The target is a DUF6894 domain-containing protein from Sphingomonas.

Target sequence: MLRYFFYIRDGQTFVDLQGTELADIHAAKREAVQFAGHLLSDQPDTAWDGTKWVLRVTDANDLTLFSLTFFATDGAVNCH

Starting antibody Fv, numbered sequentially along each chain: VH: EVQLVESGGGLIQPGGSLRLSCSASEFTFSTNYMTWVRQAPGKGLEWVSIINLGGSTNYADSVKGRFSISRDDSRNTLYLQMNSLRAEDTAVYYCARLATYIITEDEPVVDEIWGQGTMVTVSS VL: QSALTQPPSASGSPGQSVTISCTGTRSDVRNLEYVSWYQQHPGKAPKLIISERDIRPSGVPARFSGSKSGNRASLTVSGLQTEDEADYYCSSSDSSTGLRVFGTGTKVTVL

All structures and binding outcomes here are computed predictions, with no measurements behind them.

Do asparagine in place of heavy Leu53 and phenylalanine in place of heavy Tyr101 improve complementarity at the interface?

Prediction: No, binding worsens sharply. No reliable complex emerges to inspect. Leucine sits against target Phe6, Phe14 and Phe35, an oily patch that probably suits polar asparagine poorly.

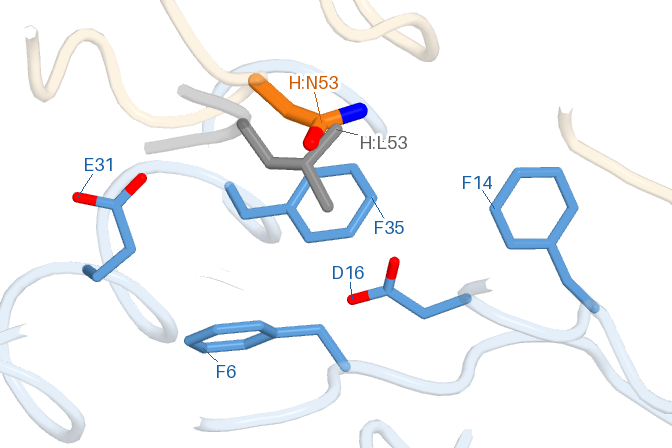
Asparagine in place of heavy Leu53 near target Phe6, Phe14 and Phe35, with the old side chain gray, the new orange and the target blue. Only one of the repeated predictions is pictured each time, with dashes for its possible hydrogen bonds; only those that persist from model to model count as bonds in the text.

What do lysine in place of heavy Asn58, aspartate in place of heavy Tyr101 and valine in place of light Ile55 do to the interaction?

Prediction: Nothing notable, so the starting design remains the running best. Aspartate keeps tyrosine's contacts with target Val15 and Leu17 and adds a backbone hydrogen bond to Val15, suggesting the ring is dispensable. Valine settles against target Leu17 and lysine stays peripheral, while heavy Thr31 loses some packing.

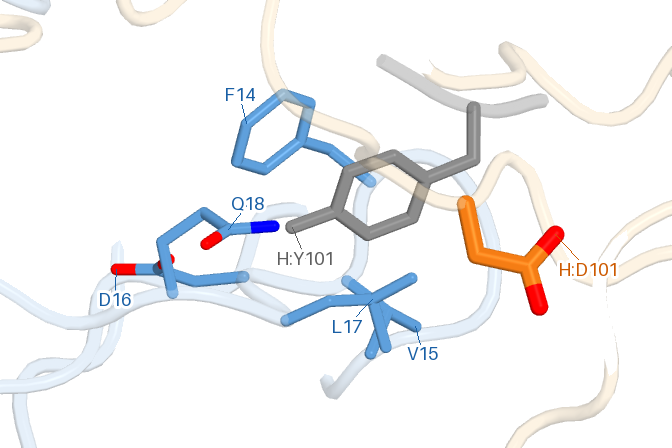
Aspartate in place of heavy Tyr101, beside target Val15 and Leu17.

Is the target held more firmly with tyrosine in place of heavy Ser56 and phenylalanine in place of heavy Tyr101?

Prediction: No, far less firmly. The new tyrosine reaches target Leu22 but gives up serine's side-chain hydrogen bond to target Glu31. Phenylalanine preserves the packing at its position, making the serine the likelier loss.

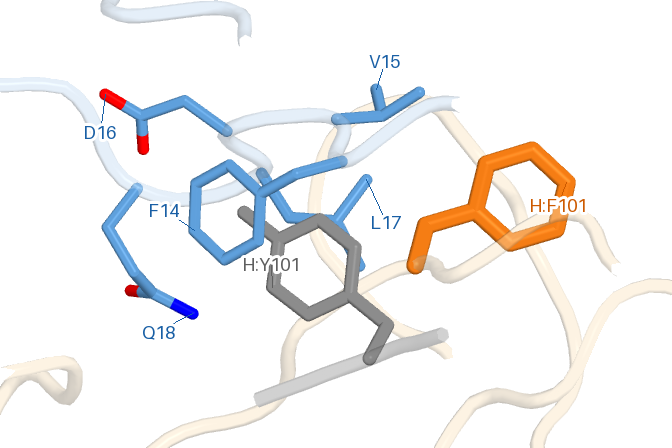
Phenylalanine in place of heavy Tyr101, beside target Val15 and Leu17.

Does the fit improve with tyrosine in place of heavy Asn52 and glutamate in place of heavy Tyr101?

Prediction: No, binding worsens. Tyrosine extends from target Thr20 to Glu21, but heavy Tyr33 loses its hydrogen bond to target Gly19, perhaps through crowding. Glutamate trades packing against target Val15 for a backbone bond.

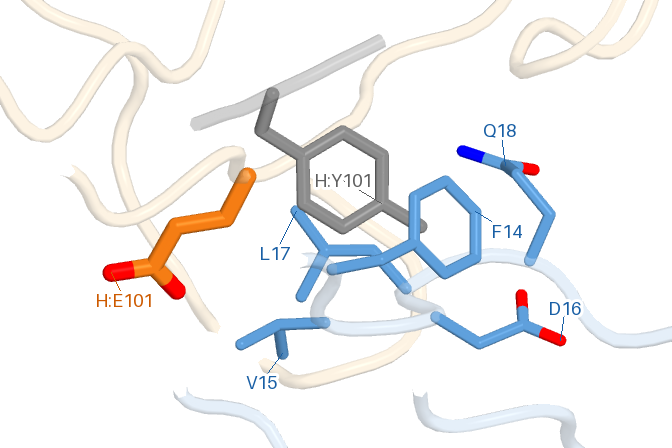
Glutamate in place of heavy Tyr101, beside target Val15 and Leu17.

What happens with leucine in place of heavy Asn58, glycine in place of light Arg53 and tyrosine in place of light Ser96?

Prediction: The interaction loosens. Arginine hydrogen-bonds to target Tyr7 and leans on Leu17, and glycine has no side chain to do either. The leucine and tyrosine hardly engage the target, so they probably offer little compensation.

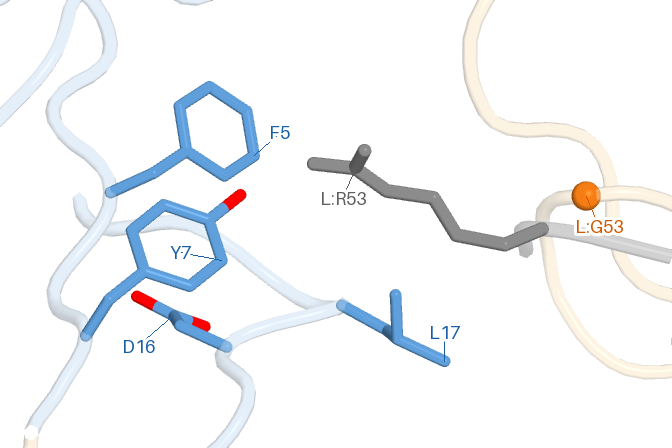
Glycine in place of light Arg53, near target Tyr7 and Leu17.

Do arginine in place of heavy Ser30 and tyrosine in place of heavy Thr100 leave the target bound more firmly?

Prediction: Yes, more firmly, and this variant becomes the running best. Arginine turns serine's hydrogen bond with acidic target Asp42 into a salt bridge and also engages His38. In CDR-H3, tyrosine reaches target Phe14, where threonine makes no lasting contact. Both charge pairing and aromatic packing may contribute.

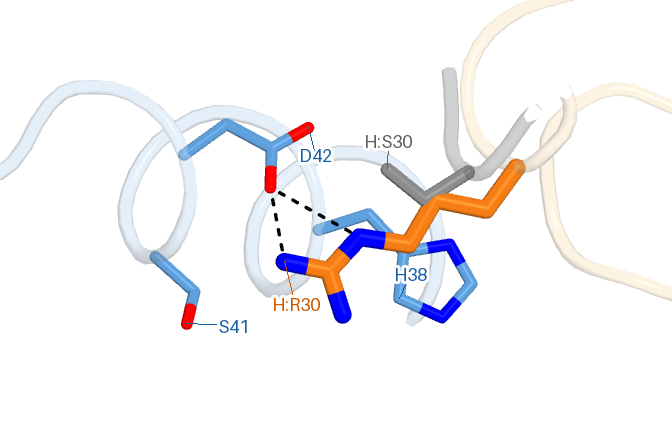
Arginine in place of heavy Ser30, near target His38, Ser41 and Asp42.

Is complementarity better with tryptophan in place of heavy Tyr33, glutamine in place of light Thr97 and threonine in place of light Gly98?

Prediction: No, binding is much worse. Tryptophan still rests against the target but loses tyrosine's hydrogen bonds to target Asp16, Thr20 and the Gly19 backbone. The light substitutions only graze the surface, which points toward the missing hydroxyl.

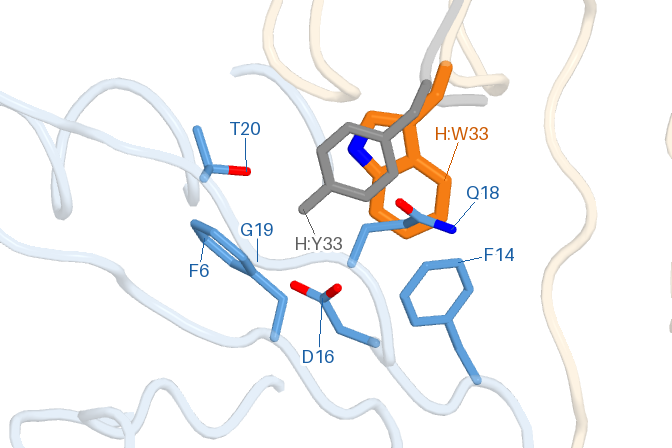
Tryptophan in place of heavy Tyr33, near target Asp16, Gly19 and Thr20.

How does the interaction respond to tyrosine in place of heavy Leu53, proline in place of light Ser95 and alanine in place of light Ser96?

Prediction: It loosens greatly. Tyrosine keeps target Phe35 but leaves Phe6 and Phe14, hydrogen-bonding instead to His38, Leu39 and Asp42. Those bonds apparently cannot replace leucine's hydrophobic fit, though proline may also strain its loop.

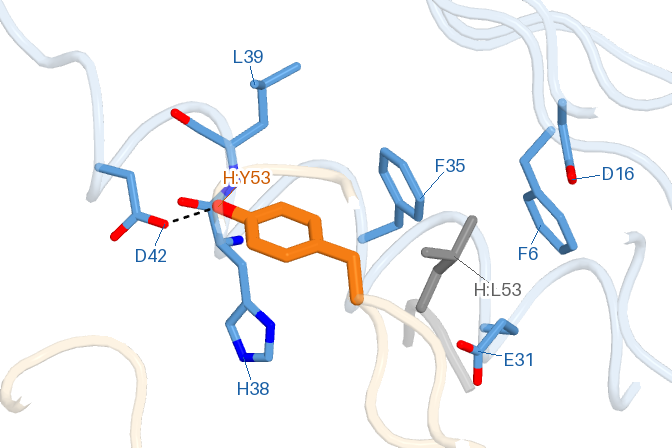
Tyrosine in place of heavy Leu53, near target Phe6, Phe35, His38 and Asp42.

Is the grip firmer with tyrosine in place of light Gly98 and glycine in place of light Arg100?

Prediction: No, it is weaker. Tyrosine gains packing against target Met1 and Glu21, but target Gln18 loses its hydrogen bonds to the arginine and the heavy Ala99 backbone. Satisfying that polar residue may matter more than the added surface.

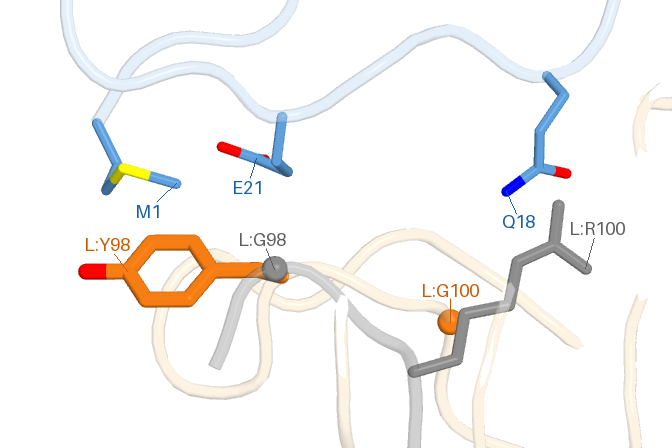
Tyrosine in place of light Gly98 and glycine in place of light Arg100, near target Met1, Gln18 and Glu21.

Do asparagine in place of heavy Gly54, leucine in place of heavy Tyr101 and phenylalanine in place of light Ser95 improve the fit?

Prediction: No, binding worsens greatly. The antibody shifts, and heavy residues 54 to 56 lose their backbone hydrogen bonds to target Glu31, a grip that may need glycine's flexibility. Leucine loses packing against target Val15, while phenylalanine picks up target Arg3 and Ala60.

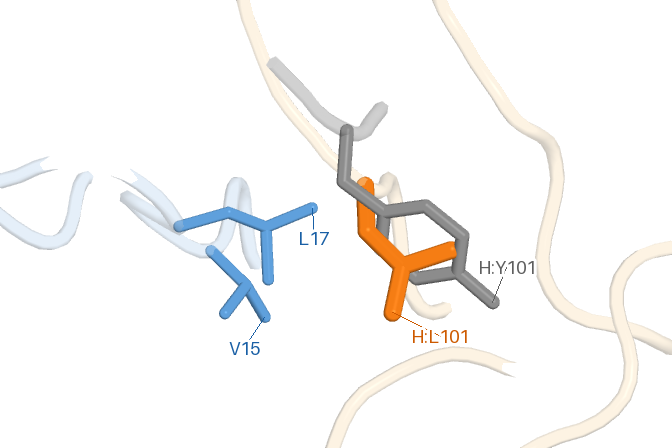
Leucine in place of heavy Tyr101, beside target Val15 and Leu17.

What is the effect of leucine in place of heavy Tyr101, glutamate in place of heavy Ile103 and tyrosine in place of light Ser93?

Prediction: The interaction tightens, giving a new running best. Here leucine keeps the contacts with target Val15 and Leu17, so it is unlikely to explain the previous setback alone. Glutamate retains target Val15 and adds packing and a backbone bond with Thr13. Tyrosine swaps serine's hydrogen bond to target Arg3 for packing, and its longer reach allows a bond to Glu21. The credit cannot be divided among them.

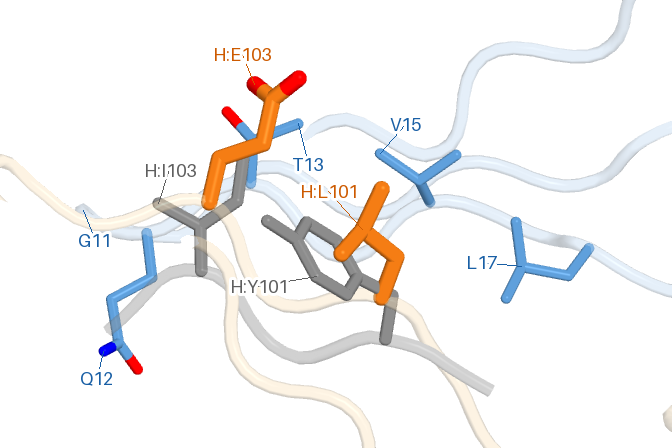
Leucine in place of heavy Tyr101 and glutamate in place of heavy Ile103, along target Thr13, Val15 and Leu17.

Is the target held more firmly with glycine in place of heavy Tyr33, methionine in place of heavy Gly54 and tryptophan in place of light Tyr93?

Prediction: No, far less firmly. The modelled complex is too uncertain to read. Plausibly, removing both tyrosines costs hydrogen bonds between target Asp16 and Glu21, while methionine disturbs the loop holding target Glu31.

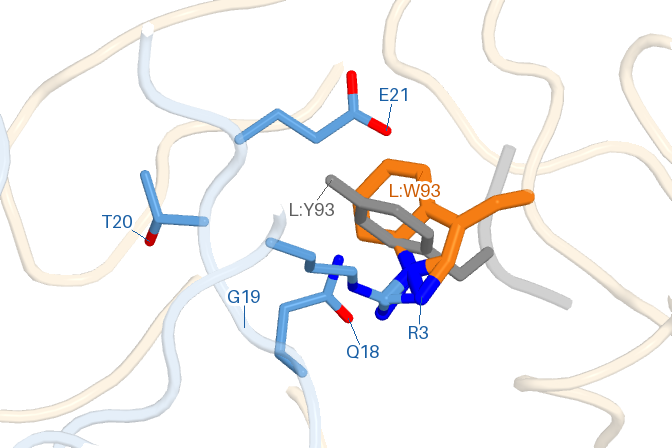
Tryptophan in place of light Tyr93, near target Arg3 and Glu21.

Does complementarity improve with arginine in place of heavy Thr28 and histidine in place of heavy Asn52?

Prediction: No, binding worsens. Arginine converts a hydrogen bond with target Asp42 into a salt bridge, histidine meets target Thr20 as asparagine does, and light Tyr93 loses packing against target Glu21. These contacts do not readily explain the decline.

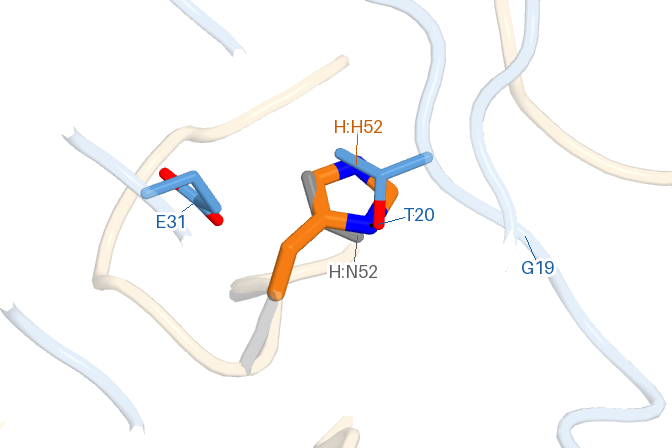
Histidine in place of heavy Asn52, near target Gly19, Thr20 and Glu31.

What do arginine in place of heavy Thr28, isoleucine in place of heavy Phe29 and aspartate in place of light Asn31 do to the interaction?

Prediction: They tighten it, and this variant becomes the running best. Arginine again pairs with target Asp42, hinting that histidine is the previous variant's liability. The other positions make no lasting target contact before or after, but could act indirectly, and heavy Tyr100 gains packing against target Phe6.

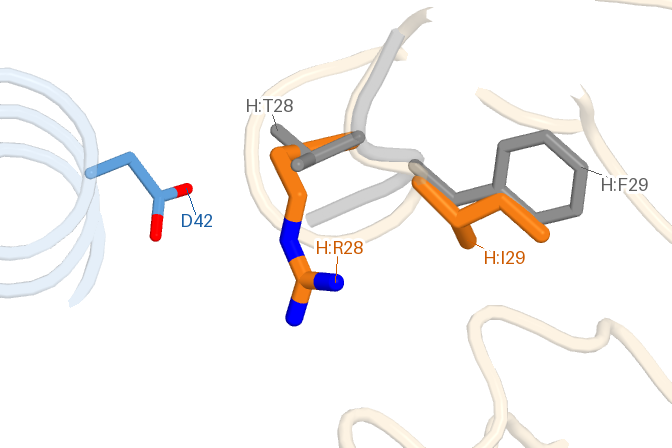
Arginine in place of heavy Thr28 and isoleucine in place of heavy Phe29, with target Asp42.

Is binding firmer with histidine in place of heavy Ile50, leucine in place of heavy Gly54 and proline in place of heavy Leu101?

Prediction: No, it is far weaker. Histidine retains target Gln18, while proline loses packing against target Val15. Leucine finds target Phe6 and Thr20, but glycine's backbone bond to Glu31 disappears and the antibody shifts, again suggesting that a side chain fits badly here.

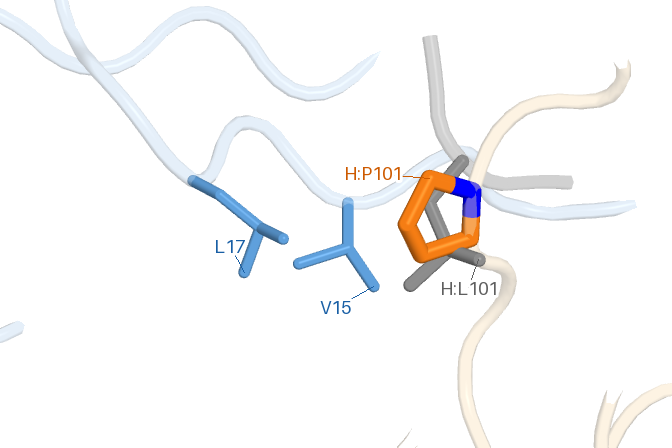
Proline in place of heavy Leu101, beside target Val15 and Leu17.

Do isoleucine in place of heavy Tyr33, glutamine in place of heavy Tyr100 and glutamate in place of light Arg30 improve the interface?

Prediction: No, binding worsens. Isoleucine keeps only packing against target Gln18. Glutamine makes new hydrogen bonds but gives up target Phe6, Ile8, Val15 and Phe35, hydrophobic neighbours better suited to a ring. Removing the positive charge near target Arg3 apparently does not compensate.

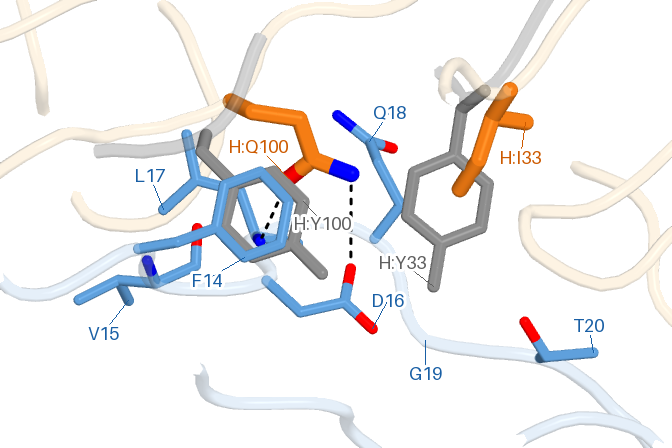
Glutamine in place of heavy Tyr100 and isoleucine in place of heavy Tyr33, along target Phe14 through Thr20.

What happens with leucine in place of heavy Ser56, methionine in place of heavy Glu103 and alanine in place of light Gly98?

Prediction: The interaction loosens sharply. Leucine touches target Leu22 and Glu31 but loses serine's hydrogen bonds, probably a poor trade beside a carboxylate. Methionine loses target Val15, alanine gains packing against target Glu21, and the heavy Arg28 salt bridge breaks.

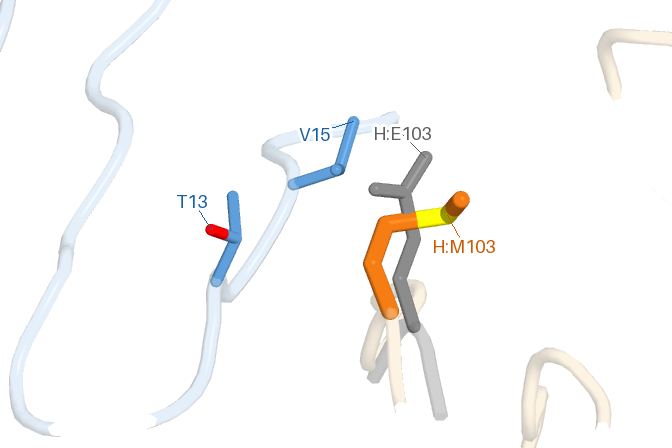
Methionine in place of heavy Glu103, beside target Thr13 and Val15.

The overall best design carries heavy Arg28, Ile29, Arg30, Tyr100, Leu101 and Glu103, with light Asp31 and Tyr93. It is predicted to bind far better than the start, through a confidently modelled interface.

Final sequence: VH: EVQLVESGGGLIQPGGSLRLSCSASEFRIRTNYMTWVRQAPGKGLEWVSIINLGGSTNYADSVKGRFSISRDDSRNTLYLQMNSLRAEDTAVYYCARLAYLIETEDEPVVDEIWGQGTMVTVSS VL: QSALTQPPSASGSPGQSVTISCTGTRSDVRDLEYVSWYQQHPGKAPKLIISERDIRPSGVPARFSGSKSGNRASLTVSGLQTEDEADYYCSSYDSSTGLRVFGTGTKVTVL

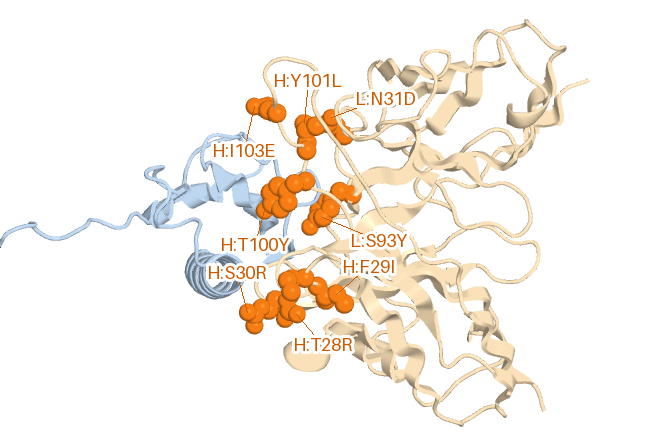
The final complex, with the target pale blue, the binder pale orange and the substituted side chains as orange spheres.

So what does this target want? The predictions favor leucine at heavy 53 and tyrosine at heavy 100 against the hydrophobic patch around target Phe6 and Phe35, with arginines at heavy 28 and 30 facing target Asp42. They favor hydrogen-bonding partners along the polar stretch: heavy Tyr33 for target Asp16, Gly19 and Thr20, light Arg100 for target Gln18, and light Tyr93 for target Glu21. Heavy 101 and 103 pair backbone to backbone with target Val15 and Thr13, and heavy 101 does not seem to need a ring.

The predictions also favor keeping heavy Gly54 and Ser56 small, so their loop can hydrogen-bond to target Glu31. They argue against bulk there or at heavy 52, against replacing heavy Tyr33 or Leu53, and against cutting light Arg53 or Arg100 down to glycine. Because every variant combines substitutions, each of these preferences remains an inference.